Designing a nanobody against adenine phosphoribosyltransferase

The target is adenine phosphoribosyltransferase from Actinomycetes: MTGWWRDAELLREVGPALGALYDVTPTVVIGPVSRGAMLGALTAAALGVGFVEVRKDCGPATDSDRWVLRTTGPDYRDRHVVFGFRRGLLKSSDRVLMVDDWADTGATALAARALVEDCGAHWIGAACVVDGLTDTRLRHDLPLRALLNIRQL

The starting binder is this nanobody, numbered sequentially rather than by an antibody scheme: QVQLQESGGGLVQPGGSLRLSCAASGFTTLIAVDSWVRQAPGEGREWVSYILGISGRPYYARSVKGRFTIARDNVKNTLYLLMDSLKSDDTAVYYCARLEYDVEAGKPYLHWGQGTQVTVSS

In silico complex, binder last:
């Protein structure tokens, strides 16, 4: 019933569309689990570059000396999420594009930017299927670009 | 051309329930947001709910959260809005709208239905 990922045309089309949002070609794409990771991998493949999954809720049992971690700002439910990935997956020479399905508060994109900068890498921006941000300054400052803007409704 | 047609509106008492349907025809892509938007008499349009086609994730306006449910049947190509605990403030014309991305044109297109009236009156 929610088998959108079963659609071959979606899989073929979405990555190239997301990759085209920015003129600057990344060296690597990142995407937060779960749908950002799926979309990010498709986008990386379309761009001919590698992909790094941004994991969430990297627990205390995880070896934190081997991880780069950031906590998101509170969402509308006053929740925080720990995001991260293994050290060494991003290099200081990397130019990084983040991919996700949609943005509402921008907390995920902000945490991802901080992670990239903690690695000394260059942040290009966030690419989403839907821009649901209410804060237009954040859209510009991240930056965030999307295939669809909810404000067009 | 995508065409959208709403049905299921009507007159209900406060506390009642309705189910709106929006049938879509024509060629469509899954890179889309389906939505319900309403317009009360003398007011501007207010978004009610939307659902992201690629993920199926729903979003609701604060005024309807917990009372309304959006759903999409991709086999029937039909969008639904299940409305419970209706209040007089929910009285409006309800439109379905589809914002979809045309990969060949590289831009979004917005499609509207013609609307269905919901009246909540004691």
């Amino acid at each position: 019933m929610t088998g959108w990922w079963r659609d071959a045309e979606l899989l073929r089309e979405v990555g190239p569309a997301l990759g085209a949002l920015y003129d600057v070609t990344p060296t690597v794409v990142i995407g937060p689990v779960s749908r950002g990771a799926m979309l990010g991998a498709l986008t990386a493949a379309a761009l001919g570059v590698g992909f790094v999954e941004v994991r969430k809720d990297c627990g205390p049992a995880t070896d934190s000396d081997r991880w780069v971690l950031r906590t998101t700002g509170p969402d509308y439910r006053d929740r925080h999420v720990v995001f991260g990935f293994r050290r060494g997956l991003l290099k200081s020479s990397d130019r990084v594009l983040m991919v996700d399905d949609w943005a509402d508060t921008g907390a995920t994109a902000l945490a991802a930017r901080a992670l990239v900068e903690d690695c000394g890498a260059h942040w290009i921006g966030a690419a989403c299927v839907v821009d649901g941000l209410t804060d237009t300054r954040l859209r510009h400052d991240l930056p965030l670009r999307a295939l669809l803007n909810i404000r067009q409704l | 051309q995508v065409q959208l047609q709403e049905s299921g509106g009507g007159l209900v008492q406060p506390g009642g329930s309705l189910r709106l349907s929006c049938a879509a025809s024509g060629f469509t892509t899954l890179i889309a947001v389906d939505s319900w938007v309403r317009q009360a008499p003398g007011e501007g349009r207010e978004w009610v709910s939307y659902i992201l086609g690629i993920s199926g994730r729903p979003y609701y306006a604060r005024s309807v959260k917990g009372r309304f449910t959006i759903a999409r049947d991709n086999v029937k190509n039909t969008l639904y809005l299940l409305m419970d605990s209706l209040k007089s403030d929910d009285t409006a014309v309800y439109y379905c709208a589809r914002l979809e991305y045309d990969v060949e044109a590289g831009k979004p297109y917005l499609h509207w239905g013609q609307g269905t009236q919901v009246t909540v009156s004691s």

Nothing here is measured: the structures and the effects on binding are a prediction model's guesses, presumably sensible ones.

Round 1. We begin with the substitution A32I in the binder's CDR1, where alanine just grazes the target's L148. Predicted affinity decreases sharply, and the model can no longer place the nanobody with confidence. That leaves no new contacts to inspect, but the position may lack room for a larger, branched side chain. The starting design remains our template, the best design so far, on which each round builds.

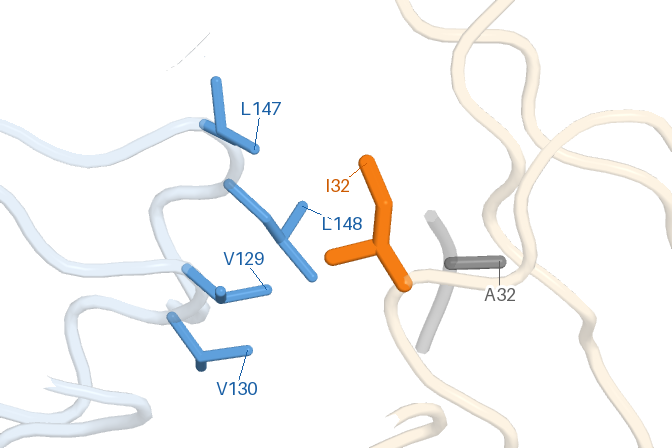
A32I is shown with target residues V129, V130, L147 and L148, with the old side chain in gray, the new one in orange and the target's residues in blue. In every panel, a dashed line is a polar contact in that particular model; a bond that most other predictions lack is treated as absent in the text.

Round 2. Next we pair L52S in CDR2 with E100L in CDR3. L52 rests against the target's D101, W102 and V130, while E100 only brushes its L148. The pair is predicted to be harmless but no help, so the template stays. Serine keeps just the contact with W102, which the binder's V33 now also reaches, and L100 is as peripheral as the glutamate was. The added V33 contact may offset what the smaller side chain gives up.

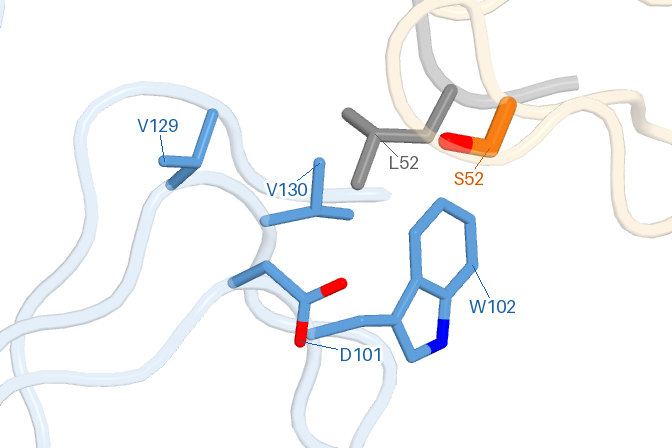
L52S is shown with target residues D101, W102, V129 and V130.

Round 3. P108A replaces a CDR3 proline that lies against the target's Q152. This design scores above the template and takes its place. Alanine only skims the target's L147, L148 and Q152, but elsewhere the binder's Y50 meets target L153, and the binder's R57 is no longer close to the like charge of target R35. Removing the rigid proline perhaps lets the whole nanobody settle more comfortably.

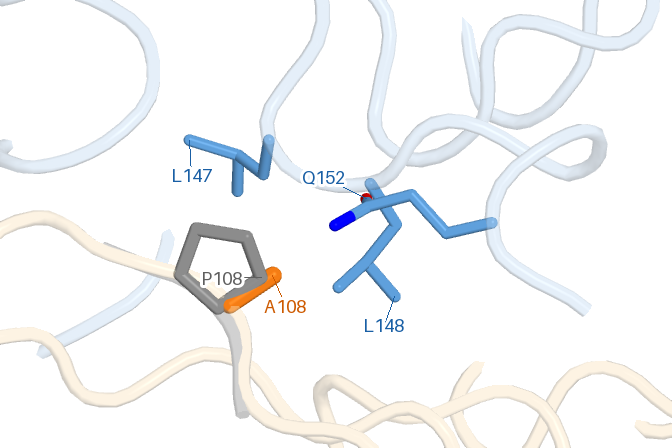
P108A is shown with target residues L147, L148 and Q152.

Round 4. Now take I54L in CDR2, where isoleucine sits among the target's hydrophobic W4, L10, V14 and V129. By the model, the variant is far less likely to bind, and we discard it. No reliable arrangement of the complex emerges. The two side chains have the same size and differ in where they branch, so shape is a likelier cause than hydrophobicity.

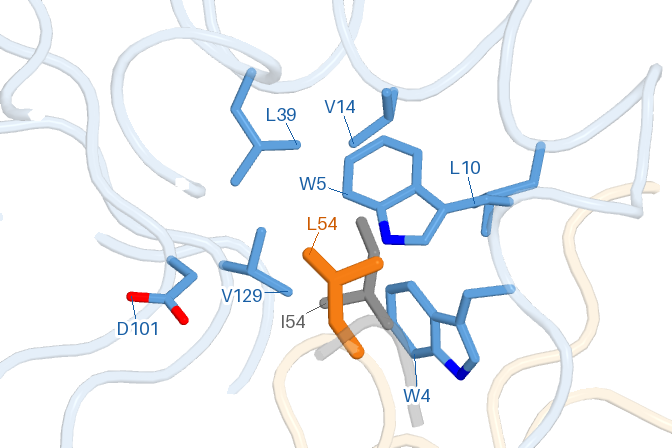
I54L is shown among target residues W4, W5, L10, V14, L39, D101 and V129.

Round 5. In CDR3, L99Y puts an aromatic ring where leucine touches the target's L148, Q152 and L153. The substitution is expected to reduce affinity, and the template keeps its leucine. Tyrosine contacts target L148, N149, I150 and L153. Elsewhere, binder V33 reaches L148 and binder W47 lies against L153 and hydrogen-bonds to its backbone, while binder V103 loses target E13. Added contacts need not make a better design: the ring may be accommodated at the expense of the rest of CDR3.

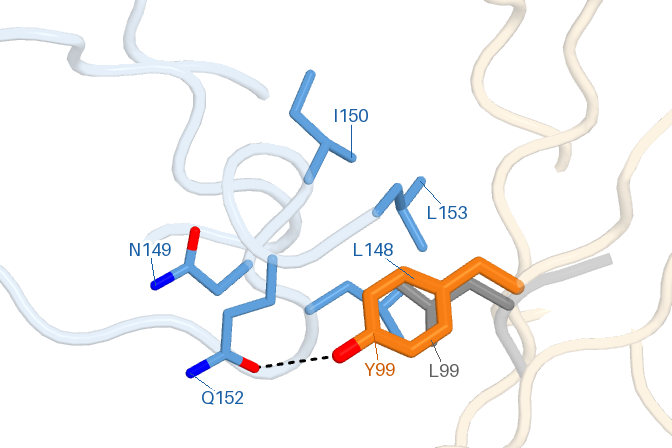
L99Y is shown with target residues L148, N149, I150, Q152 and L153.

Round 6. Further along CDR3, Y101W enlarges a ring that leans on the target's L147 and L148. This is predicted to be very harmful, and the template is unchanged. The model finds no convincing way to seat the binder. One possible reading is that the surface of these two leucines suits a single ring but cannot accommodate the broader indole.

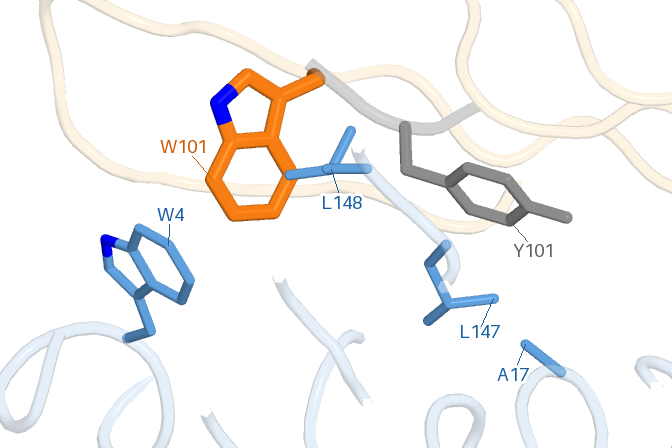
Y101W is shown with target residues W4, A17, L147 and L148.

Round 7. Here L30P in CDR1 comes with G53L in CDR2. L30 contacts the target's W4 and L10, and G53 scarcely reaches W4. Predicted affinity increases, and both substitutions enter the template. Proline preserves the contacts at position 30, while L53 lies against W4 and makes a backbone hydrogen bond to target T2. The neighboring binder residue, I54, gains a backbone hydrogen bond to target W5. A closer fit to the target's N-terminal segment is a plausible reason, although we cannot divide the credit between the two substitutions.

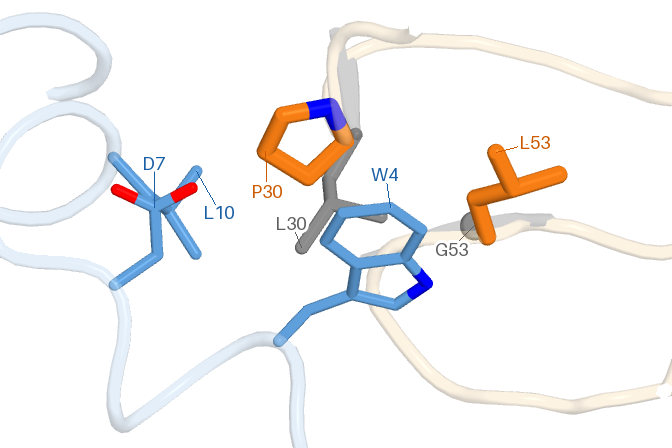
L30P and G53L are shown with target residues W4, D7 and L10.

Round 8. We turn to P58I in CDR2 and E104K in CDR3, at two binder positions with no persistent target contact. Together they are predicted to be helpful, and both are carried forward. Neither new residue holds a contact either. The binder's S55, however, now touches and hydrogen-bonds to target D101, while its R57 is again near the positive charge of target R35. The effect may be indirect, through loop shape or overall charge; the contacts do not settle which substitution matters.

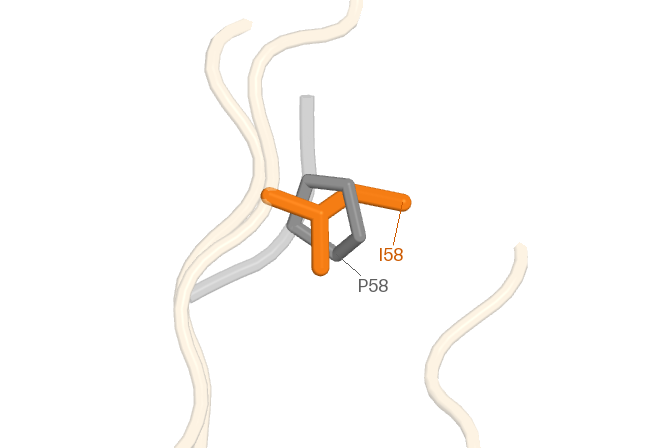
P58I is shown, with no target residue near enough to be drawn.

Round 9. This round combines I54M and Y59I in CDR2. I54 now touches the target's W5, L10 and V14, with its backbone bonded to W5, and Y59 lies across the target's W102 and D104. The design scores far below the template and is dropped. Methionine keeps its hold on W5 but trades L10 and V14 for target W4, D101 and V129, and I59 touches only W102. Despite some new contacts elsewhere, binder I31 loses V14, binder Y50 loses W102, and binder S55 loses its hydrogen bond to D101. The disturbance is widespread, and this round alone cannot assign it to either substitution.

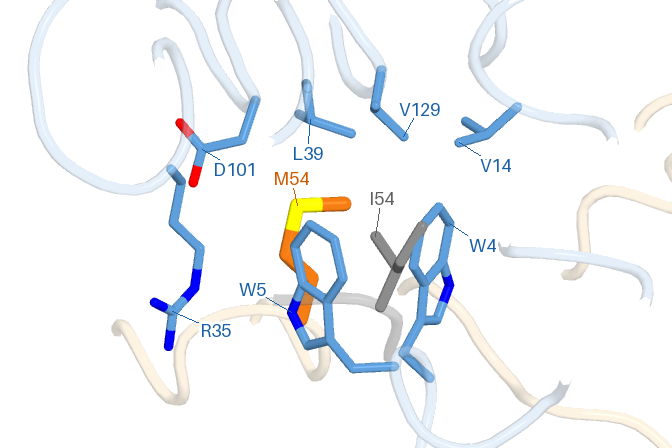
I54M is shown with target residues W4, W5, V14, R35, L39, D101 and V129.

Round 10. Consider F27W in CDR1 together with S55E in CDR2. F27 has no lasting contact, whereas S55 nestles between the target's R35 and D101, with a backbone hydrogen bond to the first and another hydrogen bond to the second. Predicted affinity decreases, so neither is kept. W27 also stays off the target. E55 touches target W5, R35 and D101 but makes neither bond, although binder Y59 gains one to target D104. Glutamate is probably too long for the serine's role, and it brings negative charge beside an aspartate, but F27W may contribute as well.

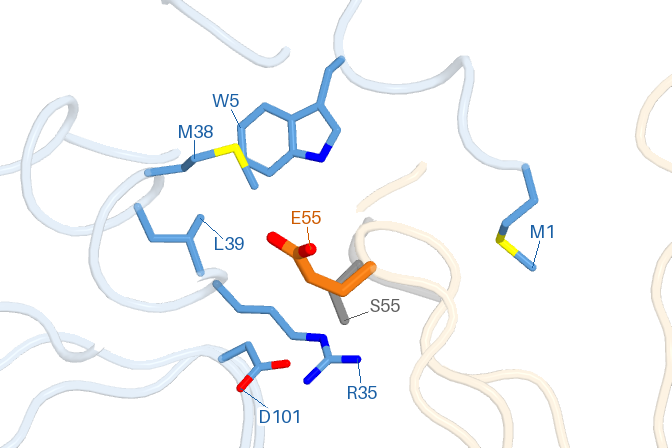
S55E is shown with target residues M1, W5, R35, M38, L39 and D101.

Round 11. R57D reverses a charge in CDR2. The arginine sits near the target's positive R35, forms a salt bridge with its D101 and rests on its W102. By the model, this variant is less likely to bind, and arginine stays. Aspartate does form a salt bridge with R35, but it now faces the like charge of D101 and leaves W102, while binder S55 loses its hold on D101. With opposite charges side by side on the target, the reversal seems to exchange one repulsion for another while sacrificing useful contacts.

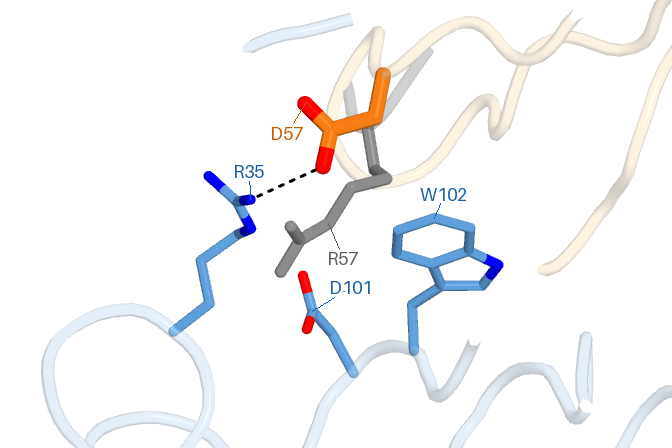
R57D is shown with target residues R35, D101 and W102.

Round 12. We now try Y59H in CDR2 with L99F in CDR3. Y59 covers the target's W102 and D104, and L99 fits against its L148, I150 and L153. The combination is predicted to be harmful and is set aside. Histidine retains only W102, and phenylalanine exchanges L153 for target N149. Either could be responsible: the result echoes both the earlier aromatic ring at position 99 and the earlier loss of D104 contact at position 59.

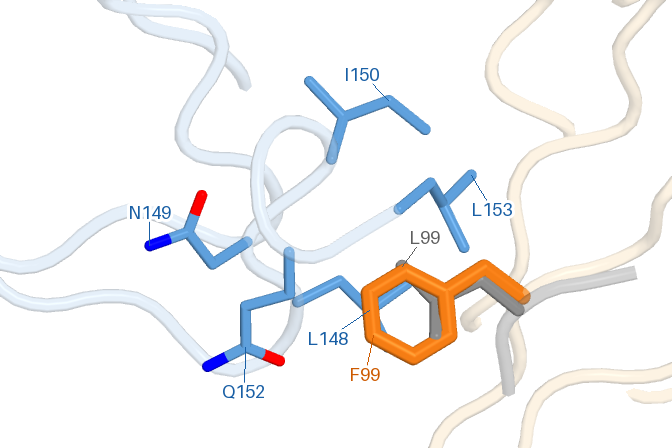
L99F is shown with target residues L148, N149, I150, Q152 and L153.

Round 13. I54M returns, this time with L99S. In the template, I54 meets the target's W5, L10 and V14, and L99 meets its L148, I150 and L153. Predicted affinity is about unchanged, and we keep the template. Methionine contacts target W4 and V129, with a backbone hydrogen bond to W4, while serine only grazes the leucine's former partners. Binder W47 and Y101 pick up target R151 and A17, respectively, and binder S55 loses contacts with target R35 and D101. Unless the two substitutions offset each other, position 99 seems to accept shrinking more readily than an aromatic ring. Flexible methionine can apparently adapt at position 54, which casts suspicion on Y59I in round 9.

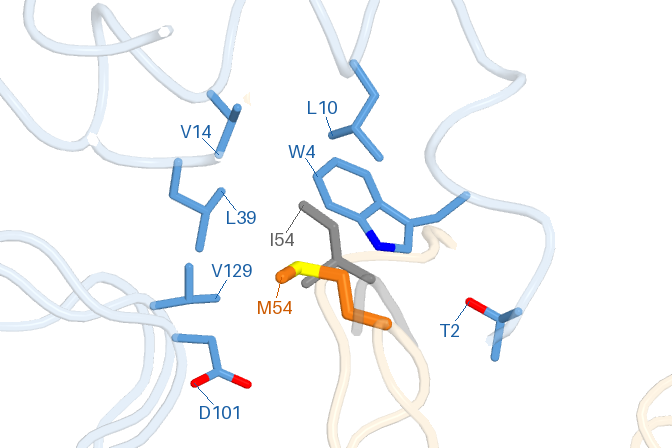
I54M is shown with target residues T2, W4, L10, V14, L39, D101 and V129.

Round 14. V33L adds one carbon to a CDR1 side chain lodged between the target's W102 and I150. It is expected to reduce affinity greatly, so valine stays. Leucine touches only I150, and the nanobody shifts on the target. Some new contacts form, but binder P30, I31 and S55 lose target W4, V14 and D101, respectively, and binder R57 approaches the positive target K56. The longer side chain probably acts as a wedge in a closely fitted spot.

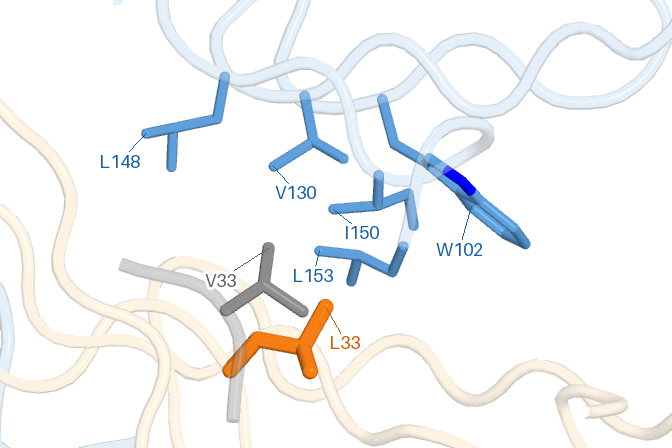
V33L is shown with target residues W102, V130, L148, I150 and L153.

Round 15. In CDR2, Y50V replaces a ring that also spans the target's W102 and I150. The variant scores far below the template and is not adopted. The model gives no trustworthy placement for it. Valine is presumably too short to bridge these two residues as tyrosine does.

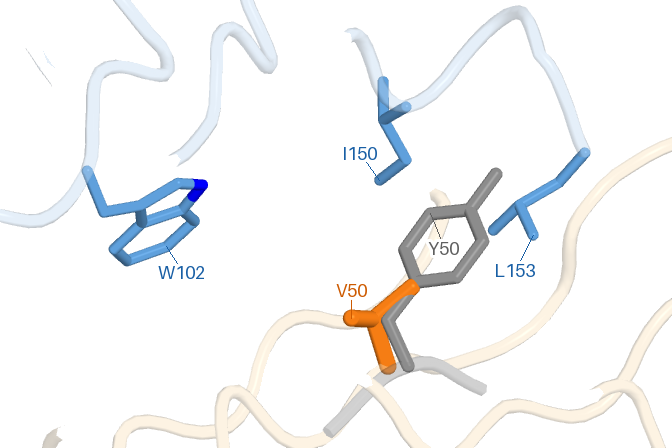
Y50V is shown with target residues W102, I150 and L153.

The best design overall is therefore the template from round 8, carrying L30P, G53L, P58I, E104K and P108A. It scores far above the starting nanobody, and the model is confident of its interface.

Its sequence is: QVQLQESGGGLVQPGGSLRLSCAASGFTTPIAVDSWVRQAPGEGREWVSYILLISGRIYYARSVKGRFTIARDNVKNTLYLLMDSLKSDDTAVYYCARLEYDVKAGKAYLHWGQGTQVTVSS

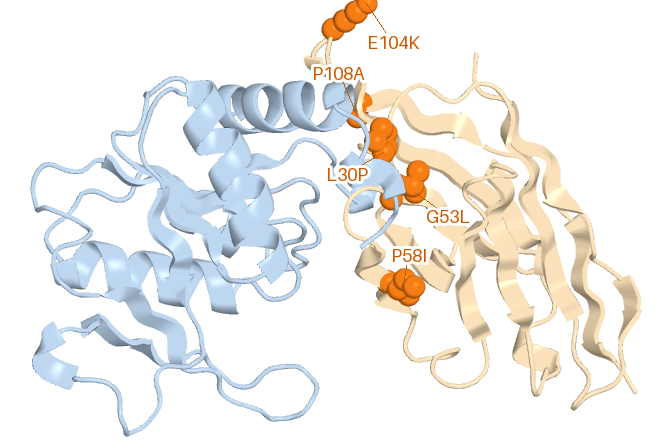
The whole final complex is shown with the target in pale blue, the binder in pale orange and the side chains that differ from the start as orange spheres.

So what does this target want from a binder? The predictions favor a closely fitted, largely hydrophobic surface. Against the target's W102 and I150, they favor a small valine at binder position 33 and a large tyrosine at 50, with binder L52 and Y59 also surrounding W102. Along the target's N-terminal segment, from T2 to V14, they favor the binder's nonpolar P30, I31, L53 and I54, with backbone hydrogen bonds from the last two.

At the target's charged R35 and D101, the preference is for a small hydrogen-bonding serine at binder position 55 and arginine at 57. The target's L147, L148, I150 and L153 are served by the binder's L99, Y101 and L110. Alanine at binder position 108, and I58 together with K104, are also favored despite little or no direct contact.

The predictions argue against extra bulk at binder positions 32, 33 and 101, aromatic rings at 99, leucine at 54, a short side chain at 50 and negative charge at 57. With less certainty, because these were tried only in pairs, they also discourage glutamate at 55 and replacing the tyrosine at 59.